Student: The target is a SnoaL-like domain-containing protein, with this sequence: MTNTGAAWLERYVRAWETNDPADIAEVFSEDAVYDYRPDGSDSVTGRDAIAADWAAEGDEPGTWTFEGSVLTESPGLVVVQGITRYPGHADYDNLWVVRLDDDGRATRFTEWCTERAG

The starting nanobody is: QVQLQESGGGLVQAGGSLRLSCAASGRTSRIFYIGWFRKAPGKEREFVAAINWDSGRPYYADSVKGRFAFSRDNAKNTVYLQMNSLKPEDTAVYYCVALRDGARQFSIEKAYSYWGQGTQVTVSS

Predicted structure:
């Protein structure tokens, strides 16, 4: 599939907008690992645990915007680059490294997130 | 697991100053922002200040800008809220709070996973 990364990103953004476990299930494999930091110091394992984190601490709909796209991809690997903006708070540069299974779900998601200078 | 311990609360006259401290321990690598919320009698909890754990960049609620100064001690996992020009309306229980990776909205109560037990600040007229 020539645009597997873009389709995954659309599902990720939808899940981010909804925080719905059904939408999150379209994004992550059952045993997915979510790395909040690239050094592995803060990771969550399992789709159910990821969904629980998002339900508890997820962004409220309409309080953020995301501008991003697939920077590059190869079979089973997607790199996303973007900017997340939170009006009244801060903006962030994002770099995501995403490993995909054959169904197009993330088996590993690793986030580099840097607060932009104000 | 992150644990937060506040200190430095007390009674002060209007116009006075207090310095609150919060010591963080445990898995402090999970902290993205650390900050303060306060709860006054009859009011909802409100955001006071937050600091980016790594950069030390502070953010303040409008009601405290110019009066409060928030800083981190780089040698310790401790942050300080210097509260100057205190007013009776600043009377509240002040909670140290930490926002883990994955959350970004430092002024939103729901975003905070870790809460201290609170320290009382009372400003008398």
């Amino acid at each position: 599939m020539t645009n597997t990364g873009a389709a995954w990103l659309e599902r990720y953004v939808r899940a981010w907008e909804t925080n719905d476990p059904a939408d999150i299930a379209e994004v992550f494999s059952e045993d997915a690992v979510y790395d909040y930091r690239p050094d592995g110091s803060d990771s969550v394992t399992g789709r159910d645990a990821i969904a629980a984190d998002w339900a508890a601490e997820g962004d409220e709909p309409g309080t953020w915007t995301f501008e991003g796209s697939v920077l590059t991809e190869s079979p089973g690997l997607v790199v996303v680059q973007g900017i997340t903006r939170y009006p009244g708070h801060a903006d962030y540069d994002n770099l995501w490294v995403v490993r995909l299974d054959d169904d197009g779900r993330a088996t590993r998601f690793t986030e580099w997130c840097t607060e932009r200078a104000g | 697991q992150v644990q937060l311990q506040e200190s430095g609360g007390g009674l002060v006259q209007a116009g006075g100053s207090l310095r609150l401290s919060c010591a963080a321990s445990g898995r402090t690598s999970r902290i993205f922002y650390i900050g303060w919320f306060r709860k006054a009698p009859g009011k909802e909890r409100e955001f006071v200040a937050a600091i980016n754990w790594d950069s030390g960049r502070p953010y303040y609620a409008d009601s405290v800008k110019g009066r409060f100064a928030f800083s981190r001690d780089n040698a310790k996992n401790t942050v300080y809220l210097q509260m100057n020009s205190l007013k009776p309306e600043d009377t509240a229980v002040y909670y140290c709070v930490a926002l883990r990776d994955g959350a970004r909205q430092f002024s939103i109560e729901k975003a905070y996973s870790y809460w201290g037990q609170g320290t009382q600040v009372t400003v008398s007229s």

Tutor: All structures and effects here are computed predictions of the interface, not measurements.

Student: Numbering sequentially along each chain, what's the predicted binding outcome of S107L in the binder?

Tutor: An improvement. Ser107 in CDR3 rests against the target's His89 and hydrogen-bonds to it through both backbone and side chain. Leucine gives up the side-chain bond but keeps the rest, and the binder's Asp101 now touches the target's Asp42. A larger nonpolar group probably suits the histidine ring better. Leu107 enters the template, the best design so far.

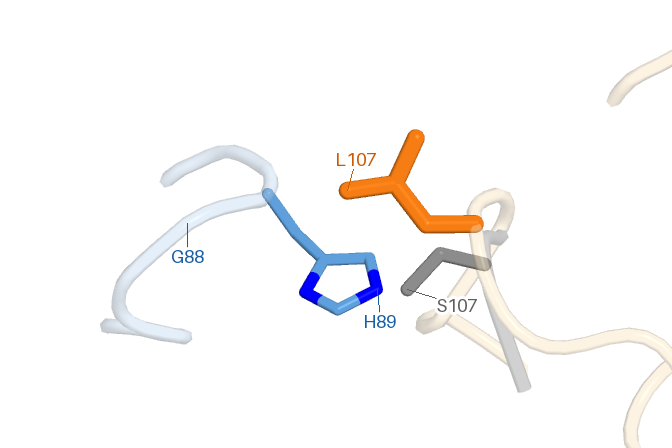
S107L beside the target's Gly88 and His89, with the old side chain gray, the new one orange and target residues blue. The close-ups each come from a single predicted structure, whose polar contacts are dashed; only those that persist from model to model count as bonds in the text.

Student: If D101N were the only difference from the template, would predicted binding stay the same?

Tutor: No, it would increase. Asp101 in CDR3 forms a salt bridge with the target's Arg37 but sits close to its equally negative Asp42. Neutral asparagine still lies against the target's Tyr36 and Arg37, and hydrogen-bonds to Asp42. Turning repulsion into a hydrogen bond seems to outweigh the lost bridge. The binder's Ser29 also settles against the target's Ser41. Asn101 is carried forward.

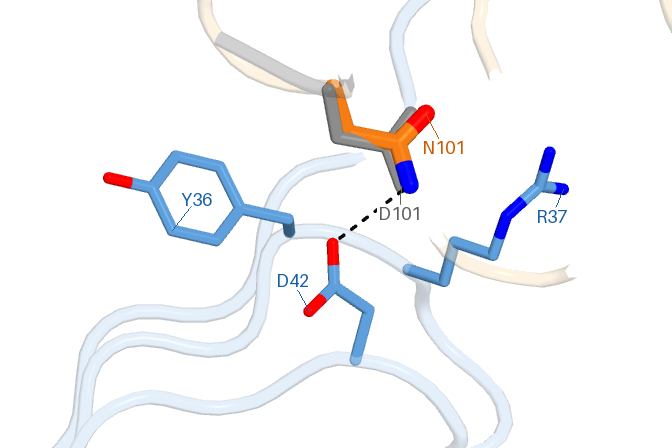
D101N with the target's Tyr36, Arg37 and Asp42.

Student: Verdict on S29Y?

Tutor: Detrimental, by the prediction. Ser29 in CDR1 uses its backbone to hydrogen-bond to the target's Arg37, and also bonds to the backbone of the target's Ser41. Tyrosine leans on Ser41 and Asp42 but makes neither bond, probably because it is too bulky to sit so close to this loop. New contacts in CDR3 don't compensate, and serine stays.

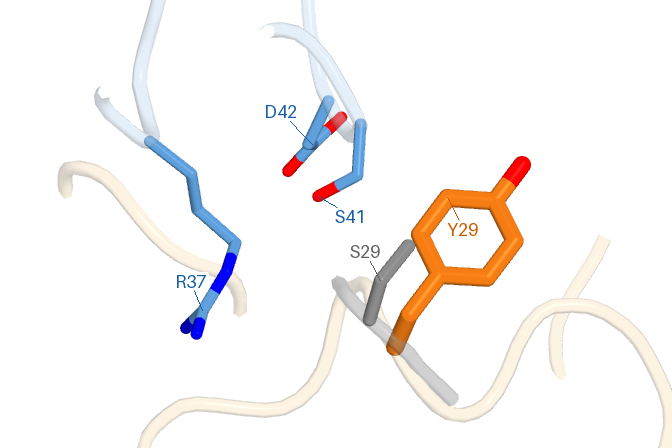
S29Y with the target's Arg37, Ser41 and Asp42.

Student: After S113A, is the binder expected to attach better?

Tutor: No, about as before. The hydroxyl of Ser113 in CDR3 hydrogen-bonds to Glu57 on a target helix, whereas alanine only grazes that residue. The bond appears dispensable, perhaps because water can replace it. The template is unchanged.

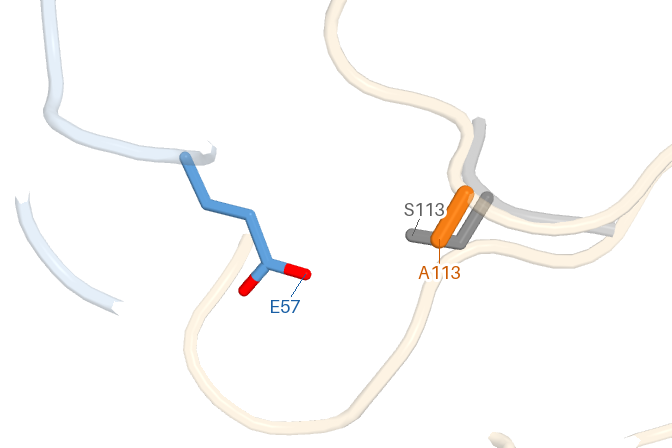
S113A with the target's Glu57.

Student: Is the D54E variant predicted to improve on the template?

Tutor: No, it is roughly equal. Asp54 in CDR2 forms a salt bridge with the target's Arg37. Glutamate has the same charge on a longer arm, yet hardly reaches the arginine, while the binder's Arg104 picks up contact with the target's Cys113. Either the bridge contributes little or that contact offsets its loss. Asp54 remains.

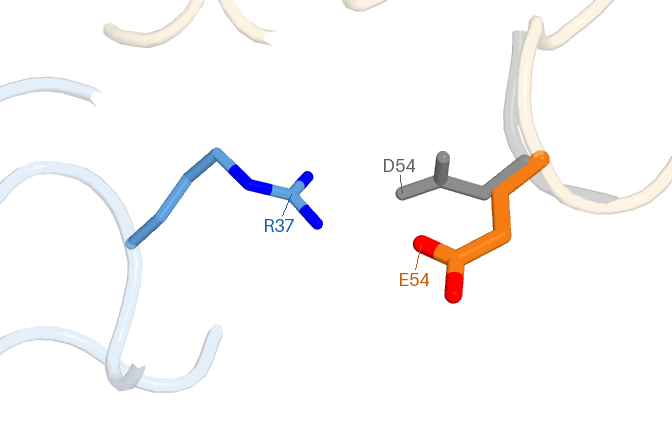
D54E with the target's Arg37.

Student: Where does L107T stand relative to the template in predicted binding?

Tutor: Far behind. Threonine still touches the target's His89 and offers a side-chain hydrogen bond, but leucine's backbone bond disappears, along with much of the nonpolar bulk. Serine keeps that backbone bond, so a hydroxyl alone can't explain its loss. Threonine may seat the loop differently. We keep leucine.

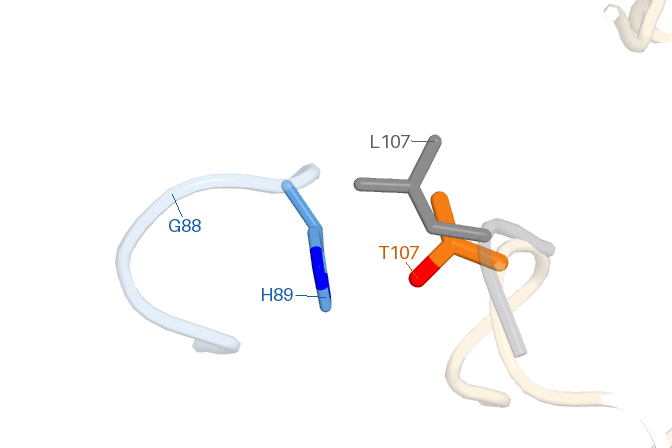
L107T with the target's Gly88 and His89.

Student: What does R30H do to predicted binding?

Tutor: It brings no meaningful shift. Arg30 in CDR1 lies against the target's Asp42 and forms a salt bridge with it. Histidine keeps the contact and substitutes a hydrogen bond, while the binder's Arg100 loses its bridge to the target's Glu57. A polar partner for Asp42 seems sufficient here, without a full charge. The template retains Arg30.

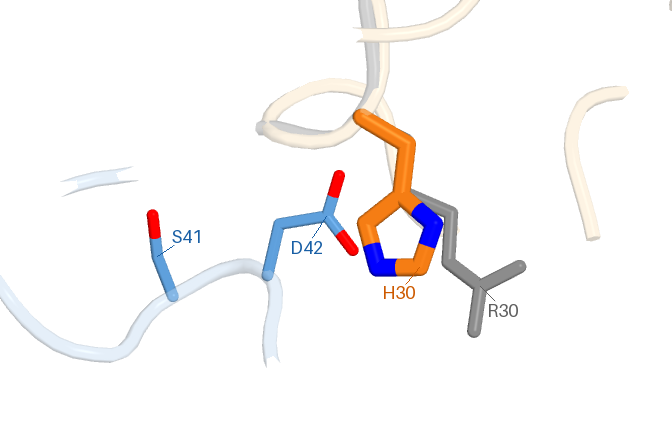
R30H with the target's Ser41 and Asp42.

Student: With L107I as the only change, would predicted binding stay the same?

Tutor: Yes, it would. Like leucine, isoleucine presses against the target's His89 and preserves the backbone hydrogen bond. It branches next to the backbone just as threonine does, so branching alone is unlikely to be threonine's problem. The position seems to favor a sizable aliphatic side chain. Leu107 stays.

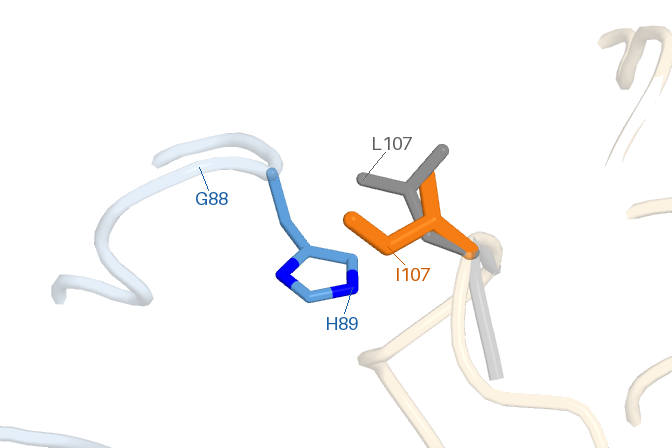
L107I with the target's Gly88 and His89.

Student: And the verdict on G102P?

Tutor: Strongly detrimental in the model. Gly102 in CDR3 only brushes the target's Tyr36, whereas proline sits against Tyr36, Glu111 and Cys113. Other contacts rearrange too. The binder's Arg30 and Arg100 gain backbone bonds to the target's Arg37, but Ser29 lets go of the target's Ser41 and Asp54 loses its salt bridge. Proline's rigid ring probably forces a shape that shifts the pose, so added contact need not mean a better fit. Glycine stays.

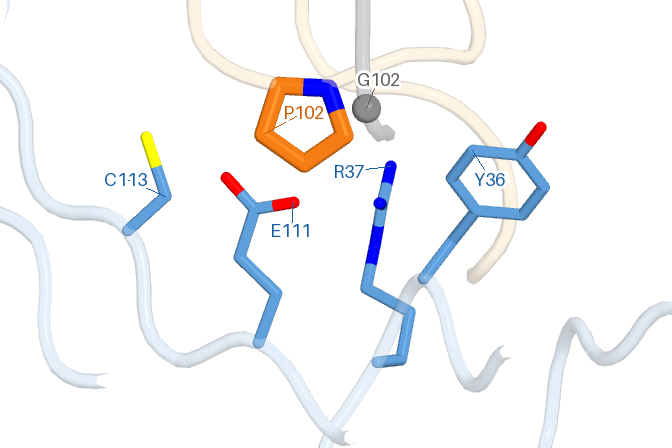
G102P, with the old binder laid onto the new pose, near the target's Tyr36, Arg37, Glu111 and Cys113.

Student: Does the model have the binder attaching better after Q105K?

Tutor: Yes, it attaches better. Gln105 in CDR3 hydrogen-bonds to the target's Thr63 and lies along its Tyr86 and His89. Lysine keeps all of this and fits more closely against Thr63. Its long chain may fill the space better, and its charge may suit the nearby acidic Asp59 and Glu60 of the target, though no salt bridge appears. Lys105 joins the template.

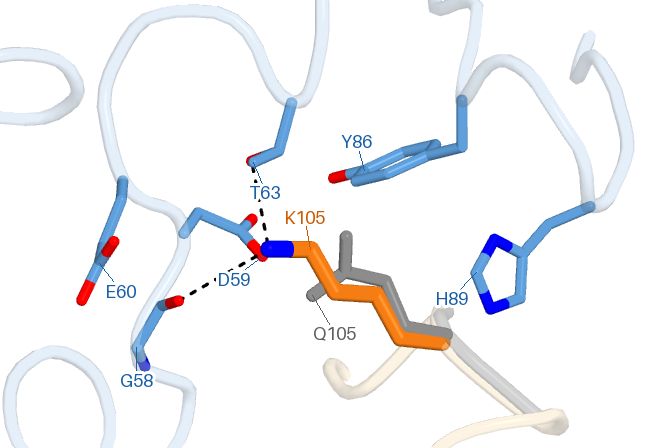
Q105K with the target's Asp59, Glu60, Thr63, Tyr86 and His89.

Student: Is F32Y a predicted improvement on that template?

Tutor: No, a large step backward. Phe32 in CDR1 rests on the target's Tyr92. Tyrosine instead lies against the target's Arg37 and hydrogen-bonds to its Asp42, and the binder's Leu107 loses its backbone bond to the target's His89. The added hydroxyl seems to draw the ring away from its aromatic partner and disturb the wider fit. Phe32 is kept.

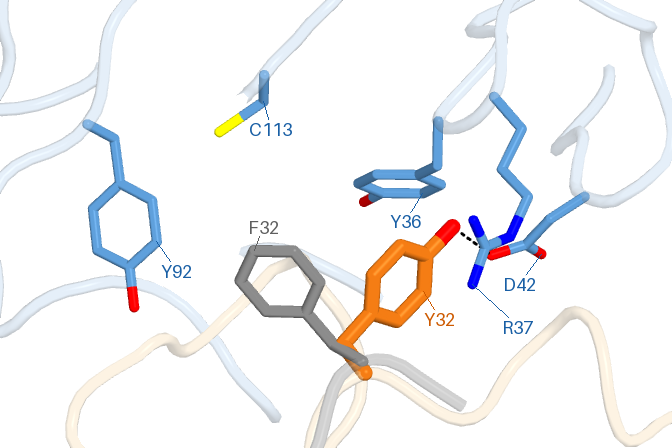
F32Y with the target's Arg37, Asp42 and Tyr92.

Student: Where do the predictions place R104H?

Tutor: Level with the template. Arg104 in CDR3 lies against the target's Tyr86 and Tyr92 and forms a salt bridge with its Glu111. Histidine loses the bridge, but still meets both rings and hydrogen-bonds to Tyr86. Both side chains have flat, polar ends, which may matter more than charge. Arginine remains.

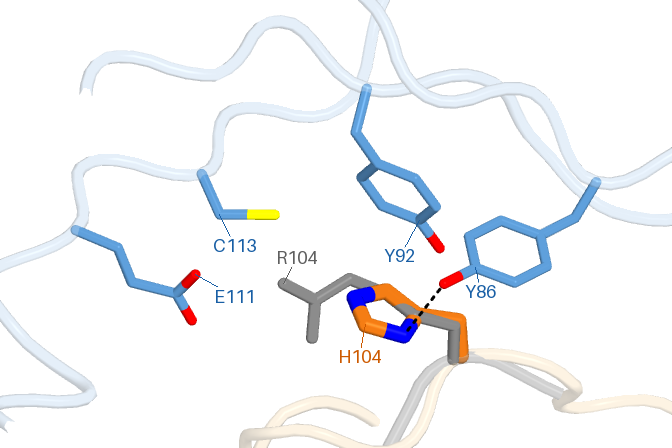
R104H with the target's Tyr86, Tyr92 and Glu111.

Student: What's the expected outcome of I108E?

Tutor: A large reduction in predicted binding. Ile108 in CDR3 helps cover the target's His89. Glutamate scarcely touches it, and the neighboring Leu107 loses its backbone bond there. The binder's Tyr33 gains contact with the target's Tyr92, which doesn't make up for it. A carboxylate likely prefers water to this spot, particularly with the target's Glu60 nearby. Isoleucine stays.

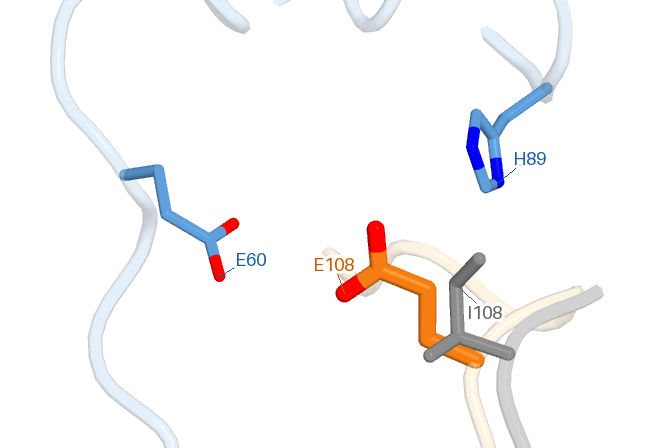
I108E with the target's Glu60 and His89.

Student: If only N101H differed, would predicted binding hold steady?

Tutor: No, it would decrease. Asn101 touches the target's Tyr36 and hydrogen-bonds to its Asp42. Histidine lies against Tyr36 and Arg37 without that bond, and the binder's Ile31 loses its backbone bond to Arg37. Removing aspartate's charge is apparently only part of asparagine's advantage, since a compact donor that reaches Asp42 also seems to matter. We keep Asn101.

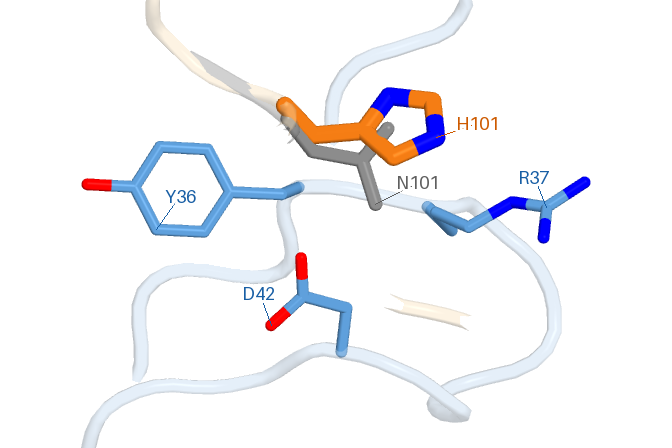
N101H with the target's Tyr36, Arg37 and Asp42.

Student: What's the verdict on R27Q?

Tutor: It is predicted to be highly detrimental. Arg27 in CDR1 makes only glancing contact with the target's Asp42, and glutamine has no lasting contact at all. Elsewhere, the binder's Arg100 gains a salt bridge to Asp42, while Leu107 loses its backbone bond to the target's His89. The local contacts don't explain so large a drop, though losing a positive charge near an acidic surface could contribute. Arg27 stays.

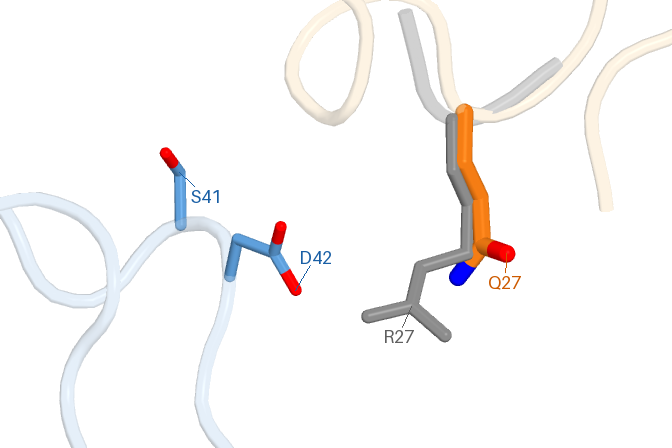
R27Q with the target's Ser41 and Asp42.

Student: Should the binder attach better after F106M?

Tutor: No, it is predicted to attach less well. Phe106 in CDR3 sets its ring against the target's His89. Methionine only skims His89 and Ala90, and the binder's Arg57 loses its salt bridge to the target's Glu115. Being nonpolar seems insufficient here, as a flexible chain lacks the ring's broad face. Phenylalanine remains.

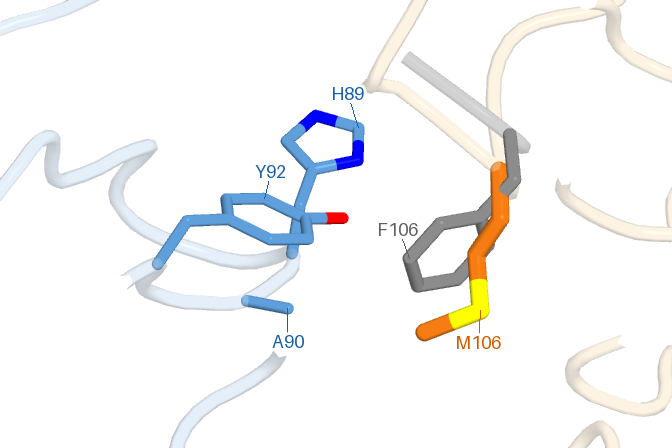
F106M with the target's His89, Ala90 and Tyr92.

Student: Where does R104L stand against the template?

Tutor: Far behind in the predictions. Arginine contacts the target's Tyr86, Tyr92 and Glu111, but with leucine the model finds no reliable placement for the binder, so there are no new contacts to interpret. Histidine does without the salt bridge, so that loss alone is an unlikely cause. Leucine may lack the flat shape or polarity this site favors. Arg104 stays.

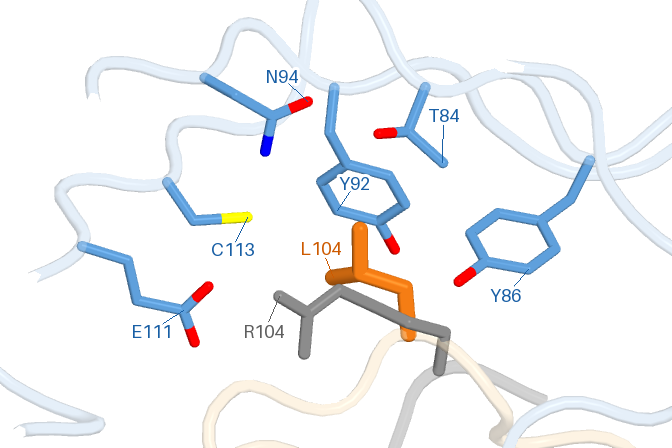
R104L with the target's Tyr86, Tyr92 and Glu111.

Student: Which design comes out best overall?

Tutor: The one carrying S107L, D101N and Q105K, all in CDR3. Its predicted binding is far better than the start's, and its interface is modelled with confidence.

Its sequence is: QVQLQESGGGLVQAGGSLRLSCAASGRTSRIFYIGWFRKAPGKEREFVAAINWDSGRPYYADSVKGRFAFSRDNAKNTVYLQMNSLKPEDTAVYYCVALRNGARKFLIEKAYSYWGQGTQVTVSS

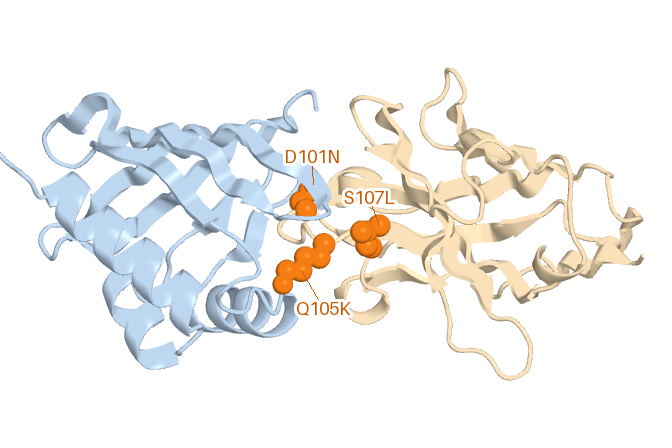
The whole final complex, with the target pale blue, the binder pale orange and the side chains changed by D101N, Q105K and S107L as orange spheres.

Student: So what does this target want from a binder?

Tutor: The predictions favor CDR3 closing around the target's His89, with lysine at binder position 105, an aromatic ring at 106, leucine or isoleucine at 107 and a nonpolar side chain at 108. The backbone bond from 107 to His89 vanishes in several of the steepest declines. By the target's Tyr92, they favor phenylalanine at binder position 32 and a flat, polar group, arginine or histidine, at 104.

Along the target loop from Tyr36 to Asp42, they favor a small serine at binder position 29, a compact neutral donor at 101 and a flexible glycine at 102, along with arginine at 27 for unclear reasons. The binder's Tyr33, Asn52, Arg57 and Tyr59 surround the target's Glu115, and its Arg100 pairs with the target's Asp53 and Glu57, though no step changes those positions. Binder positions 30, 54 and 113 tolerate the substitutions tried.

The predictions argue against acids at binder positions 101 and 108, tyrosine at 29 or 32, histidine at 101, proline at 102, leucine at 104, methionine at 106 and threonine at 107.